# Designing a minibinder against a DUF1476 domain-containing protein

The target is a DUF1476 domain-containing protein from Azospirillaceae.

Target sequence: MTIFDEREMAFENKFIHDQETLFKVRARRARLLGEWAAGQLGLSGDDAAAYSRRLADEDFSAERVTELIDAVERDFADADVDVSRHRIEREAERLFHVARDQVMSQ

Starting binder sequence: SKETEKKFERVLEILALLSTMILATQKRIKKIEEEGGEGGSPAARKRLKQNKKNLAFFLKYYPRALDKLKEVEAKLAAEAAQ

In silico complex, binder last:
Amino acid sequence: MTIFDEREMAFENKFIHDQETLFKVRARRARLLGEWAAGQLGLSGDDAAAYSRRLADEDFSAERVTELIDAVERDFADADVDVSRHRIEREAERLFHVARDQVMSQ
Amino acid sequence: SKETEKKFERVLEILALLSTMILATQKRIKKIEEEGGEGGSPAARKRLKQNKKNLAFFLKYYPRALDKLKEVEAKLAAEAAQ
């Protein structure tokens, strides 16, 4: 194995590890946001878990967290939950930091 | 619609990423086990345990992302029929 080959492999491994971490943090944030939103919707048990899962699955097709915020806002409006978009945005920001800390402490 | 097409492309990107991460993690596990898994250092055993947890996580999410792809694909087909 040449020095060039070793450097290329090290770079690729570092890049993949960073993507793995980002994927885990993003997935955790989506779950936590869904759990918070389910609480605001008055859901519990299996209904809360199903809501959180559906929101996390929406994250697969989302480019930005604003698409998840849009979904939560619609669900709150449909259920007459009086929580502003600003509150949802602040919670999503807070939960990003919570998710990152949780993933990094594993 | 263009929005739905973008969602389809994003789910495809996520599936490609998951495939890459699954294969990379499997490869790392195999290498650690071949280099002395049963006789490995505490650090090596910790790395093996973490990689196995990561693999399980990615394998859990892959079928969910695939189900989302099927959902978005069905939406594209429904939009094309209108």

Every structure and outcome here is a computed prediction, and none has been tested by experiment.

1. With A65R, the binder is predicted to bind far less tightly than the starting design, which remains our incumbent, the best so far. A65, on the binder's second helix, rests against target F60. With arginine there, the binder can no longer be placed on the target with confidence. Presumably a long, charged side chain does not fit where a methyl group meets an aromatic ring.

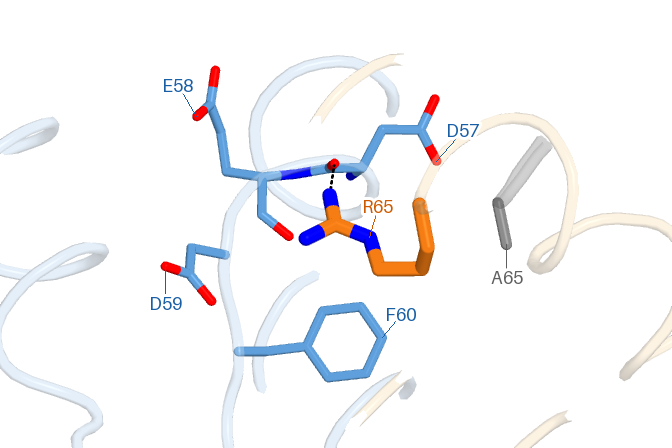
A65R with target D57, E58, D59 and F60; the old side chain is gray, the new one orange and the target residues blue. Here and below, any dashes link polar atoms that lie close in one sampled model; only those that persist from model to model count as bonds in the text.

2. The F58N variant performs far worse than the incumbent in the predictions. F58, also on the second helix, lies against target E20 and F23, whereas asparagine only grazes E20. The binder's M21 also loses target F23, and its R28 loses a salt bridge to target E20. The large ring seems to support the contacts around it.

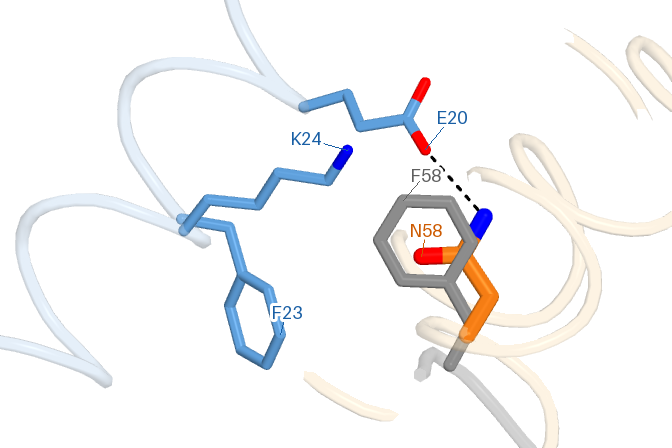
F58N with target E20, F23 and K24.

3. The predicted affinity of the N54D variant comes out ahead. On the second helix, N54 donates or accepts a hydrogen bond with target K24, and aspartate, of nearly the same size, turns that contact into a salt bridge. The new charge also sits near the acidic target E20, but the attraction apparently outweighs the repulsion. We carry N54D forward in the new incumbent.

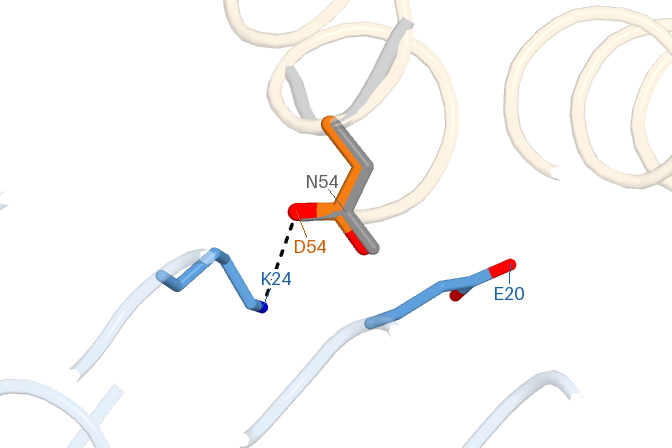
N54D with target E20 and K24.

4. Next is Y61F, and the computed verdict is that it makes little difference. Tyrosine and phenylalanine at this second-helix position both meet target F23, A27 and F60, so the hydroxyl seems to contribute little. The incumbent stays as it is.

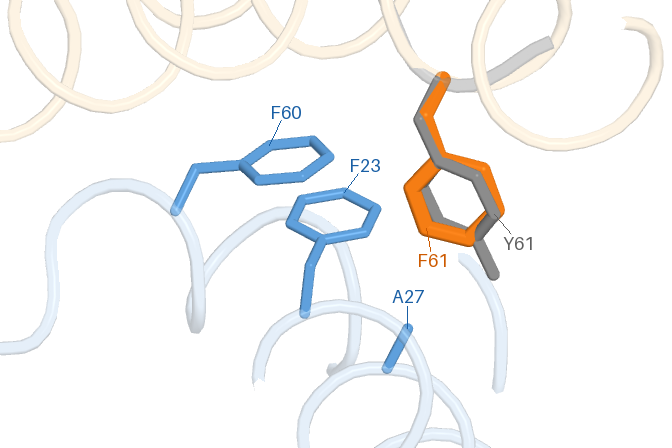
Y61F beside target F23, A27 and F60.

5. The modelled interface for A65G is likely worse than the incumbent's. Without the methyl group, position 65 hardly reaches target F60. The binder's L18 picks up contact with that ring, but its K68 stops packing against target E58 and F60. Taken with the arginine result, this suggests a small space that alanine fills well. Glycine may also make the helix less stable.

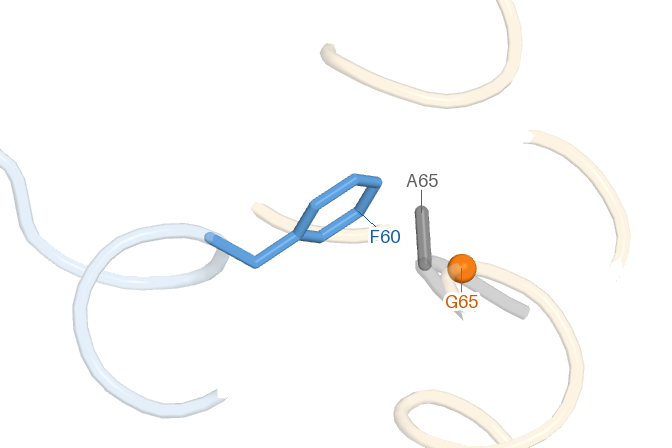
A65G next to target F60.

6. If we introduce F58L, we see much looser predicted binding. Leucine keeps no lasting contact with the target, giving up both E20 and F23, and the neighbouring binder residue F57 comes off target A27. Being hydrophobic is apparently not enough here, and the reach and flat face of phenylalanine probably matter.

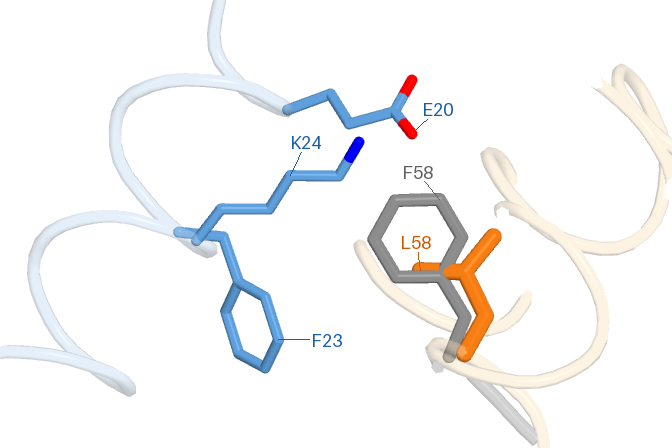
F58L with target E20, F23 and K24.

7. With F58H, the binder is expected to hold the target far less tightly. Histidine lies against target E20 and forms a hydrogen bond to it, but misses target F23. Binder F57 again loses target A27, and a new contact from binder L17 to target F23 does not make up the difference. All three replacements of F58 give up its packing with F23, a plausible common cause, and we keep the phenylalanine.

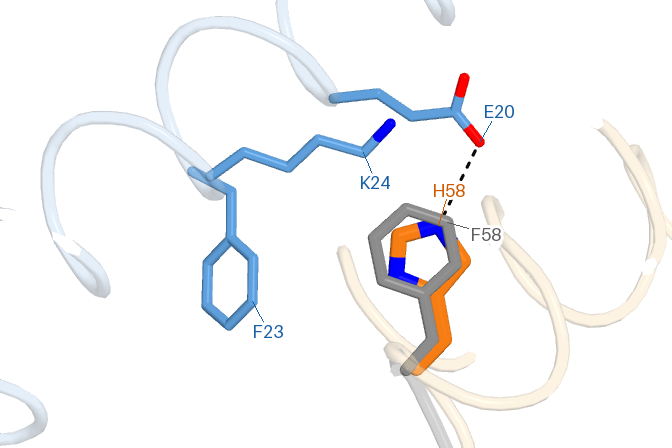
F58H with target E20, F23 and K24.

8. Against the target, the R28E variant is predicted to perform worse than the incumbent. R28, on the first helix, forms a salt bridge with target E20, while glutamate carries the same charge as E20 and finds no stable partner. Other contacts shift too: target F23 gains binder I14 and L17 but loses F58, which picks up target K24, and binder F57 leaves target A27. The lost charge pair is the simplest explanation.

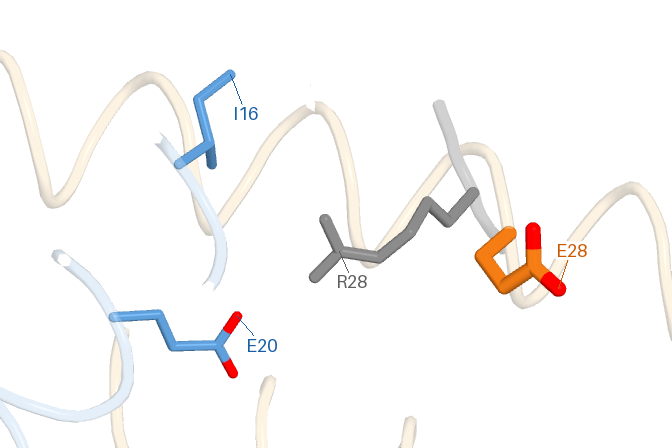
R28E beside target I16 and E20.

9. Set against the incumbent, the computed affinity of R64Q comes out far behind. From the second helix, R64 lies along target R53, D57 and F60, making a salt bridge with D57 despite the nearby positive charge of R53. Glutamine retains only F60, and binder K68 stops packing against target E58. The cost could come from lost packing, lost charge or both.

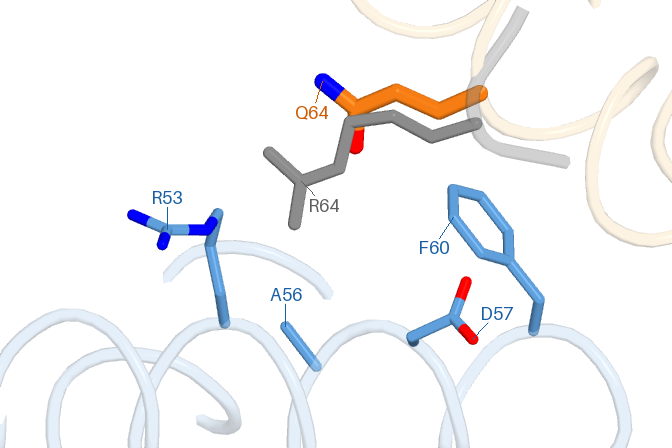
R64Q with target R53, A56, D57 and F60.

10. For K68R, the predicted effect is inconsequential. K68, on the second helix, touches target F60 and forms a salt bridge with target E58. Arginine keeps touching both but gives up the bridge, adding contact with target D57 and a hydrogen bond to target S61. It also approaches the positive target R54, which now pairs with binder E71. Gains and losses seem to cancel, and K68 stays.

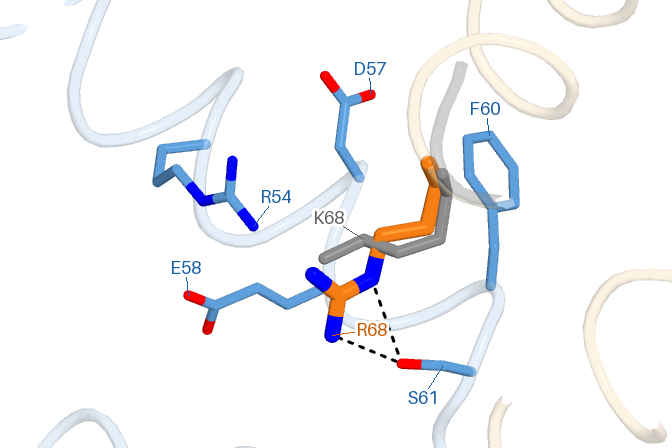
K68R among target R54, D57, E58, F60 and S61.

11. The modelled interface for Y61Q is likely better than the incumbent's. Glutamine still meets target F23 and F60, though it no longer reaches A27. Elsewhere, binder D54 and F58 gain packing against target K24, while binder T20 loses target I16. A slimmer side chain may let the second helix settle in a way that neither aromatic residue allows. The incumbent now carries N54D and Y61Q.

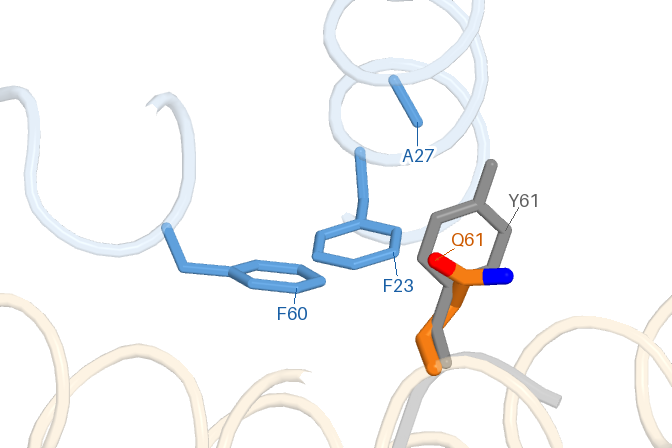
Y61Q beside target F23, A27 and F60.

12. If we introduce R64H, predicted binding holds about steady. In this incumbent, R64 touches target R53 and F60 but no longer bridges to D57. Histidine keeps both contacts without the close approach of like charges. Glutamine kept only F60, so spanning both residues may matter more than charge, although the two trials start from different incumbents. We keep R64.

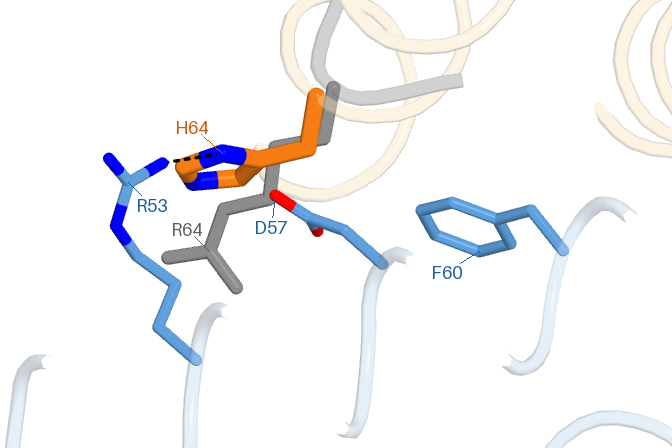
R64H with target R53, D57 and F60.

13. With K7Y, the modelled binder appears to bind far less tightly. K7, early in the first helix, touches target S61 and forms a salt bridge with target E67. Tyrosine adds a hydrogen bond to S61 but cannot replace the charge pair. Despite a few new contacts elsewhere, including a salt bridge from binder K68 to target D57, binder V11 loses S61 and K68 loses its packing against target D57 and E58.

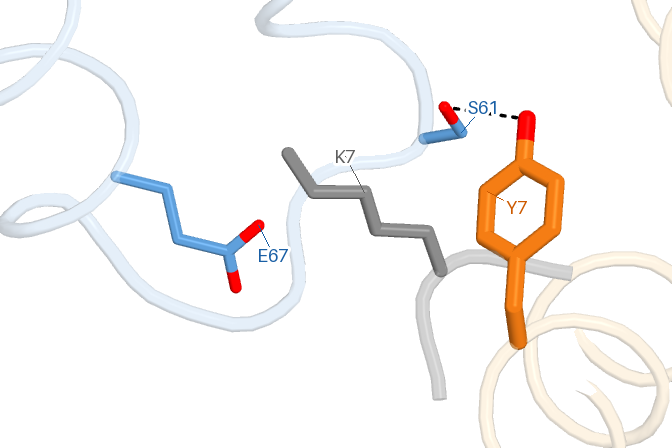
K7Y with target S61 and E67.

14. The I14K variant is predicted to perform on par with the incumbent, and is not adopted. Like isoleucine, lysine at this first-helix position lies against target F23 and F60, presumably using the hydrocarbon part of its side chain. Its charge comes near target R26, while binder R10 moves away from R26 and shifts its hydrogen bond from the backbone of target A62 to that of S61. One repulsion may simply replace another.

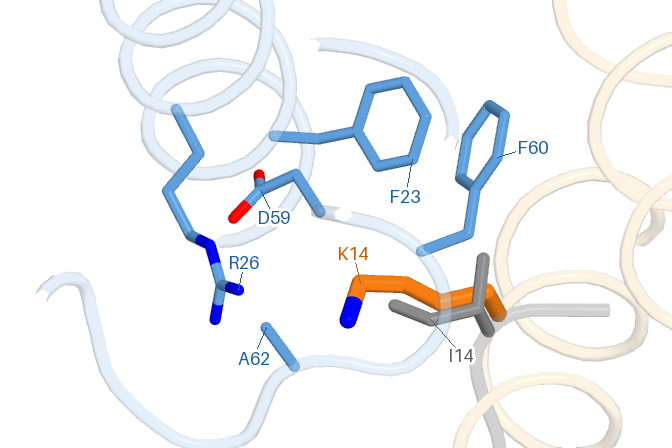
I14K among target F23, R26, D59, F60 and A62.

15. The expected affinity of the K7L variant comes out far behind. Leucine only brushes target S61 and makes no bridge to target E67. As with tyrosine, binder V11 and K68 lose packing contacts. Two quite different uncharged residues give the same result, which suggests that the lysine's salt bridge anchors this end of the binder.

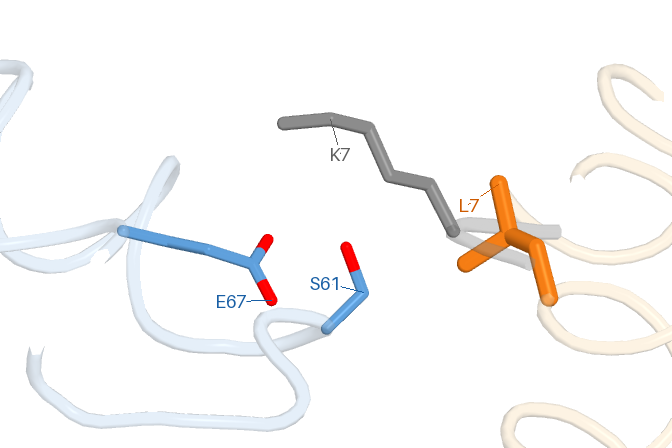
K7L with target S61 and E67.

16. For E35S, the computed verdict is no appreciable change. Neither glutamate nor serine at this late position in the first helix stays in contact with the target, so there is probably little to gain or lose. The incumbent stands.

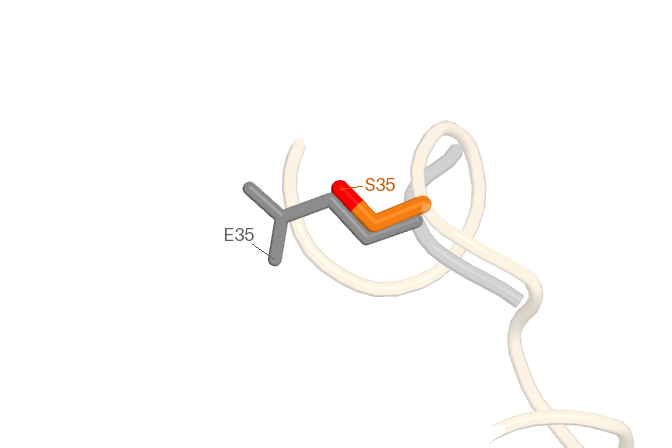
E35S, with no target residue near enough to be drawn.

17. The predicted interface for K6H is likely about equal to the incumbent's. K6, on the first helix, only skims target E63, and histidine makes no consistent contact. Unlike its neighbour K7, this lysine seems dispensable, but the mutation offers no gain and is not kept.

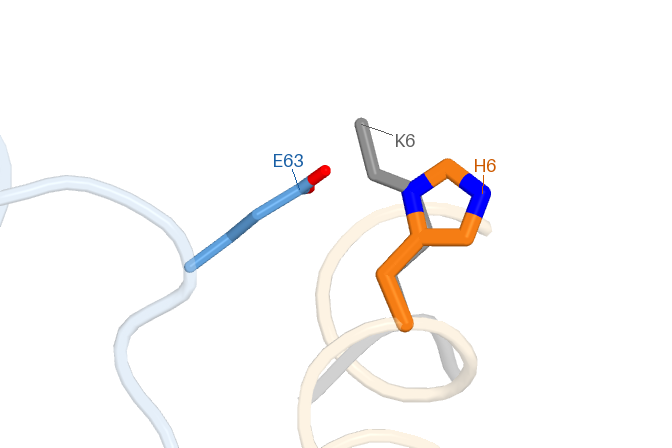
K6H near target E63.

18. If we introduce L18R, predicted binding becomes much looser. L18, in the middle of the first helix, sits against target F23, and with arginine no reliable bound arrangement emerges. We have no new contacts to inspect, but a bulky, charged group is probably hard to bury in this hydrophobic patch.

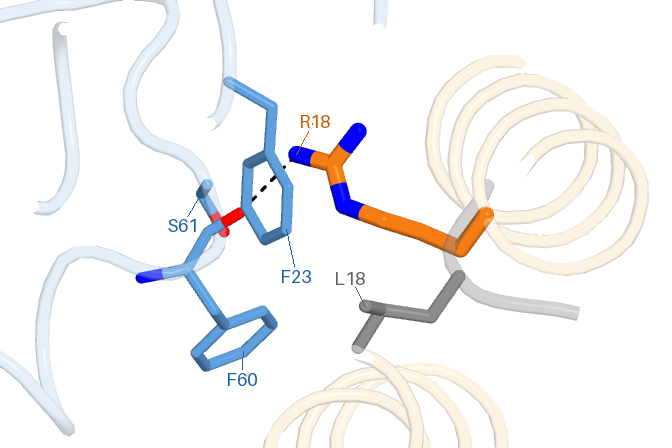
L18R with target F23, F60 and S61.

19. With K6T, the binder is predicted to bind about as tightly as before. Threonine rests against target E63, which lysine hardly reaches, yet the added contact brings no evident benefit. Position 6 again looks peripheral, and the incumbent is unchanged.

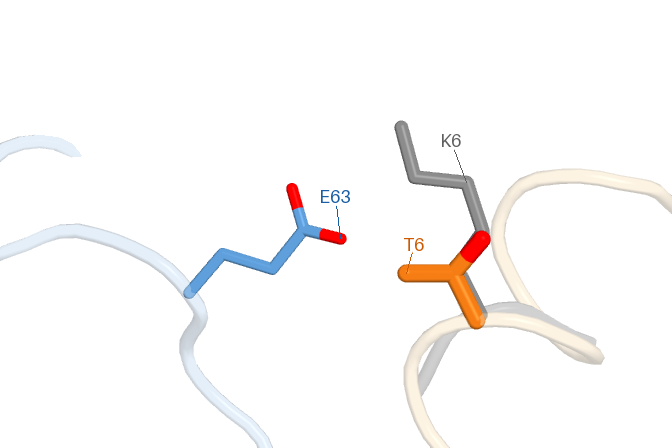
K6T near target E63.

The best design overall carries N54D and Y61Q. It is predicted to bind better than the starting design, and its interface is modelled with confidence.

Final binder sequence: SKETEKKFERVLEILALLSTMILATQKRIKKIEEEGGEGGSPAARKRLKQNKKDLAFFLKQYPRALDKLKEVEAKLAAEAAQ

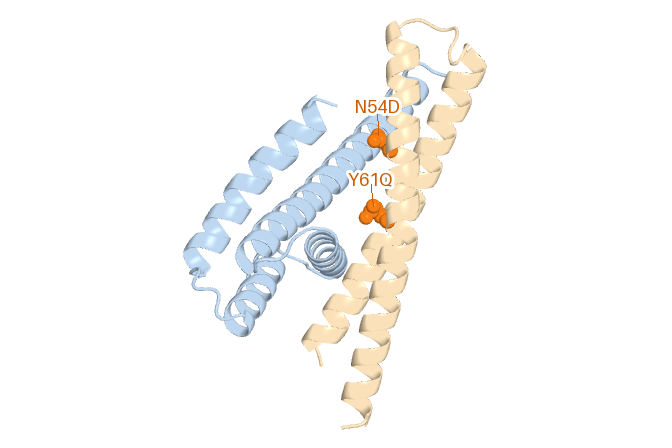
The whole final complex, with the target in pale blue, the binder in pale orange and the side chains changed by N54D and Y61Q as orange spheres.

So what does this target want from a binder? The predictions favor close-fitting hydrophobic packing around its two aromatic residues, F23 and F60. On the binder, that means phenylalanine at 58 and leucine at 18 against the first, and a small alanine at 65 against the second. Binder M21 and F57 also cover target F23, though no trial changes them. At binder position 61, which touches both rings, glutamine is favored over tyrosine, and phenylalanine offers no gain.

Around that centre, the predictions favor complementary charges: binder K7 with target E67, binder R28 with target E20, and binder D54 with target K24. Binder position 64 seems to need a side chain that reaches both target R53 and F60, as arginine and histidine do. There is more freedom elsewhere on the binder, with isoleucine or lysine at 14, lysine or arginine at 68, and little response to the mutations tried at 6 and 35.

What the predictions tell us to avoid in the binder is arginine at 18 or 65, glycine at 65, a smaller or more polar substitute for F58, glutamine at 64, an uncharged residue at 7 and a reversed charge at 28.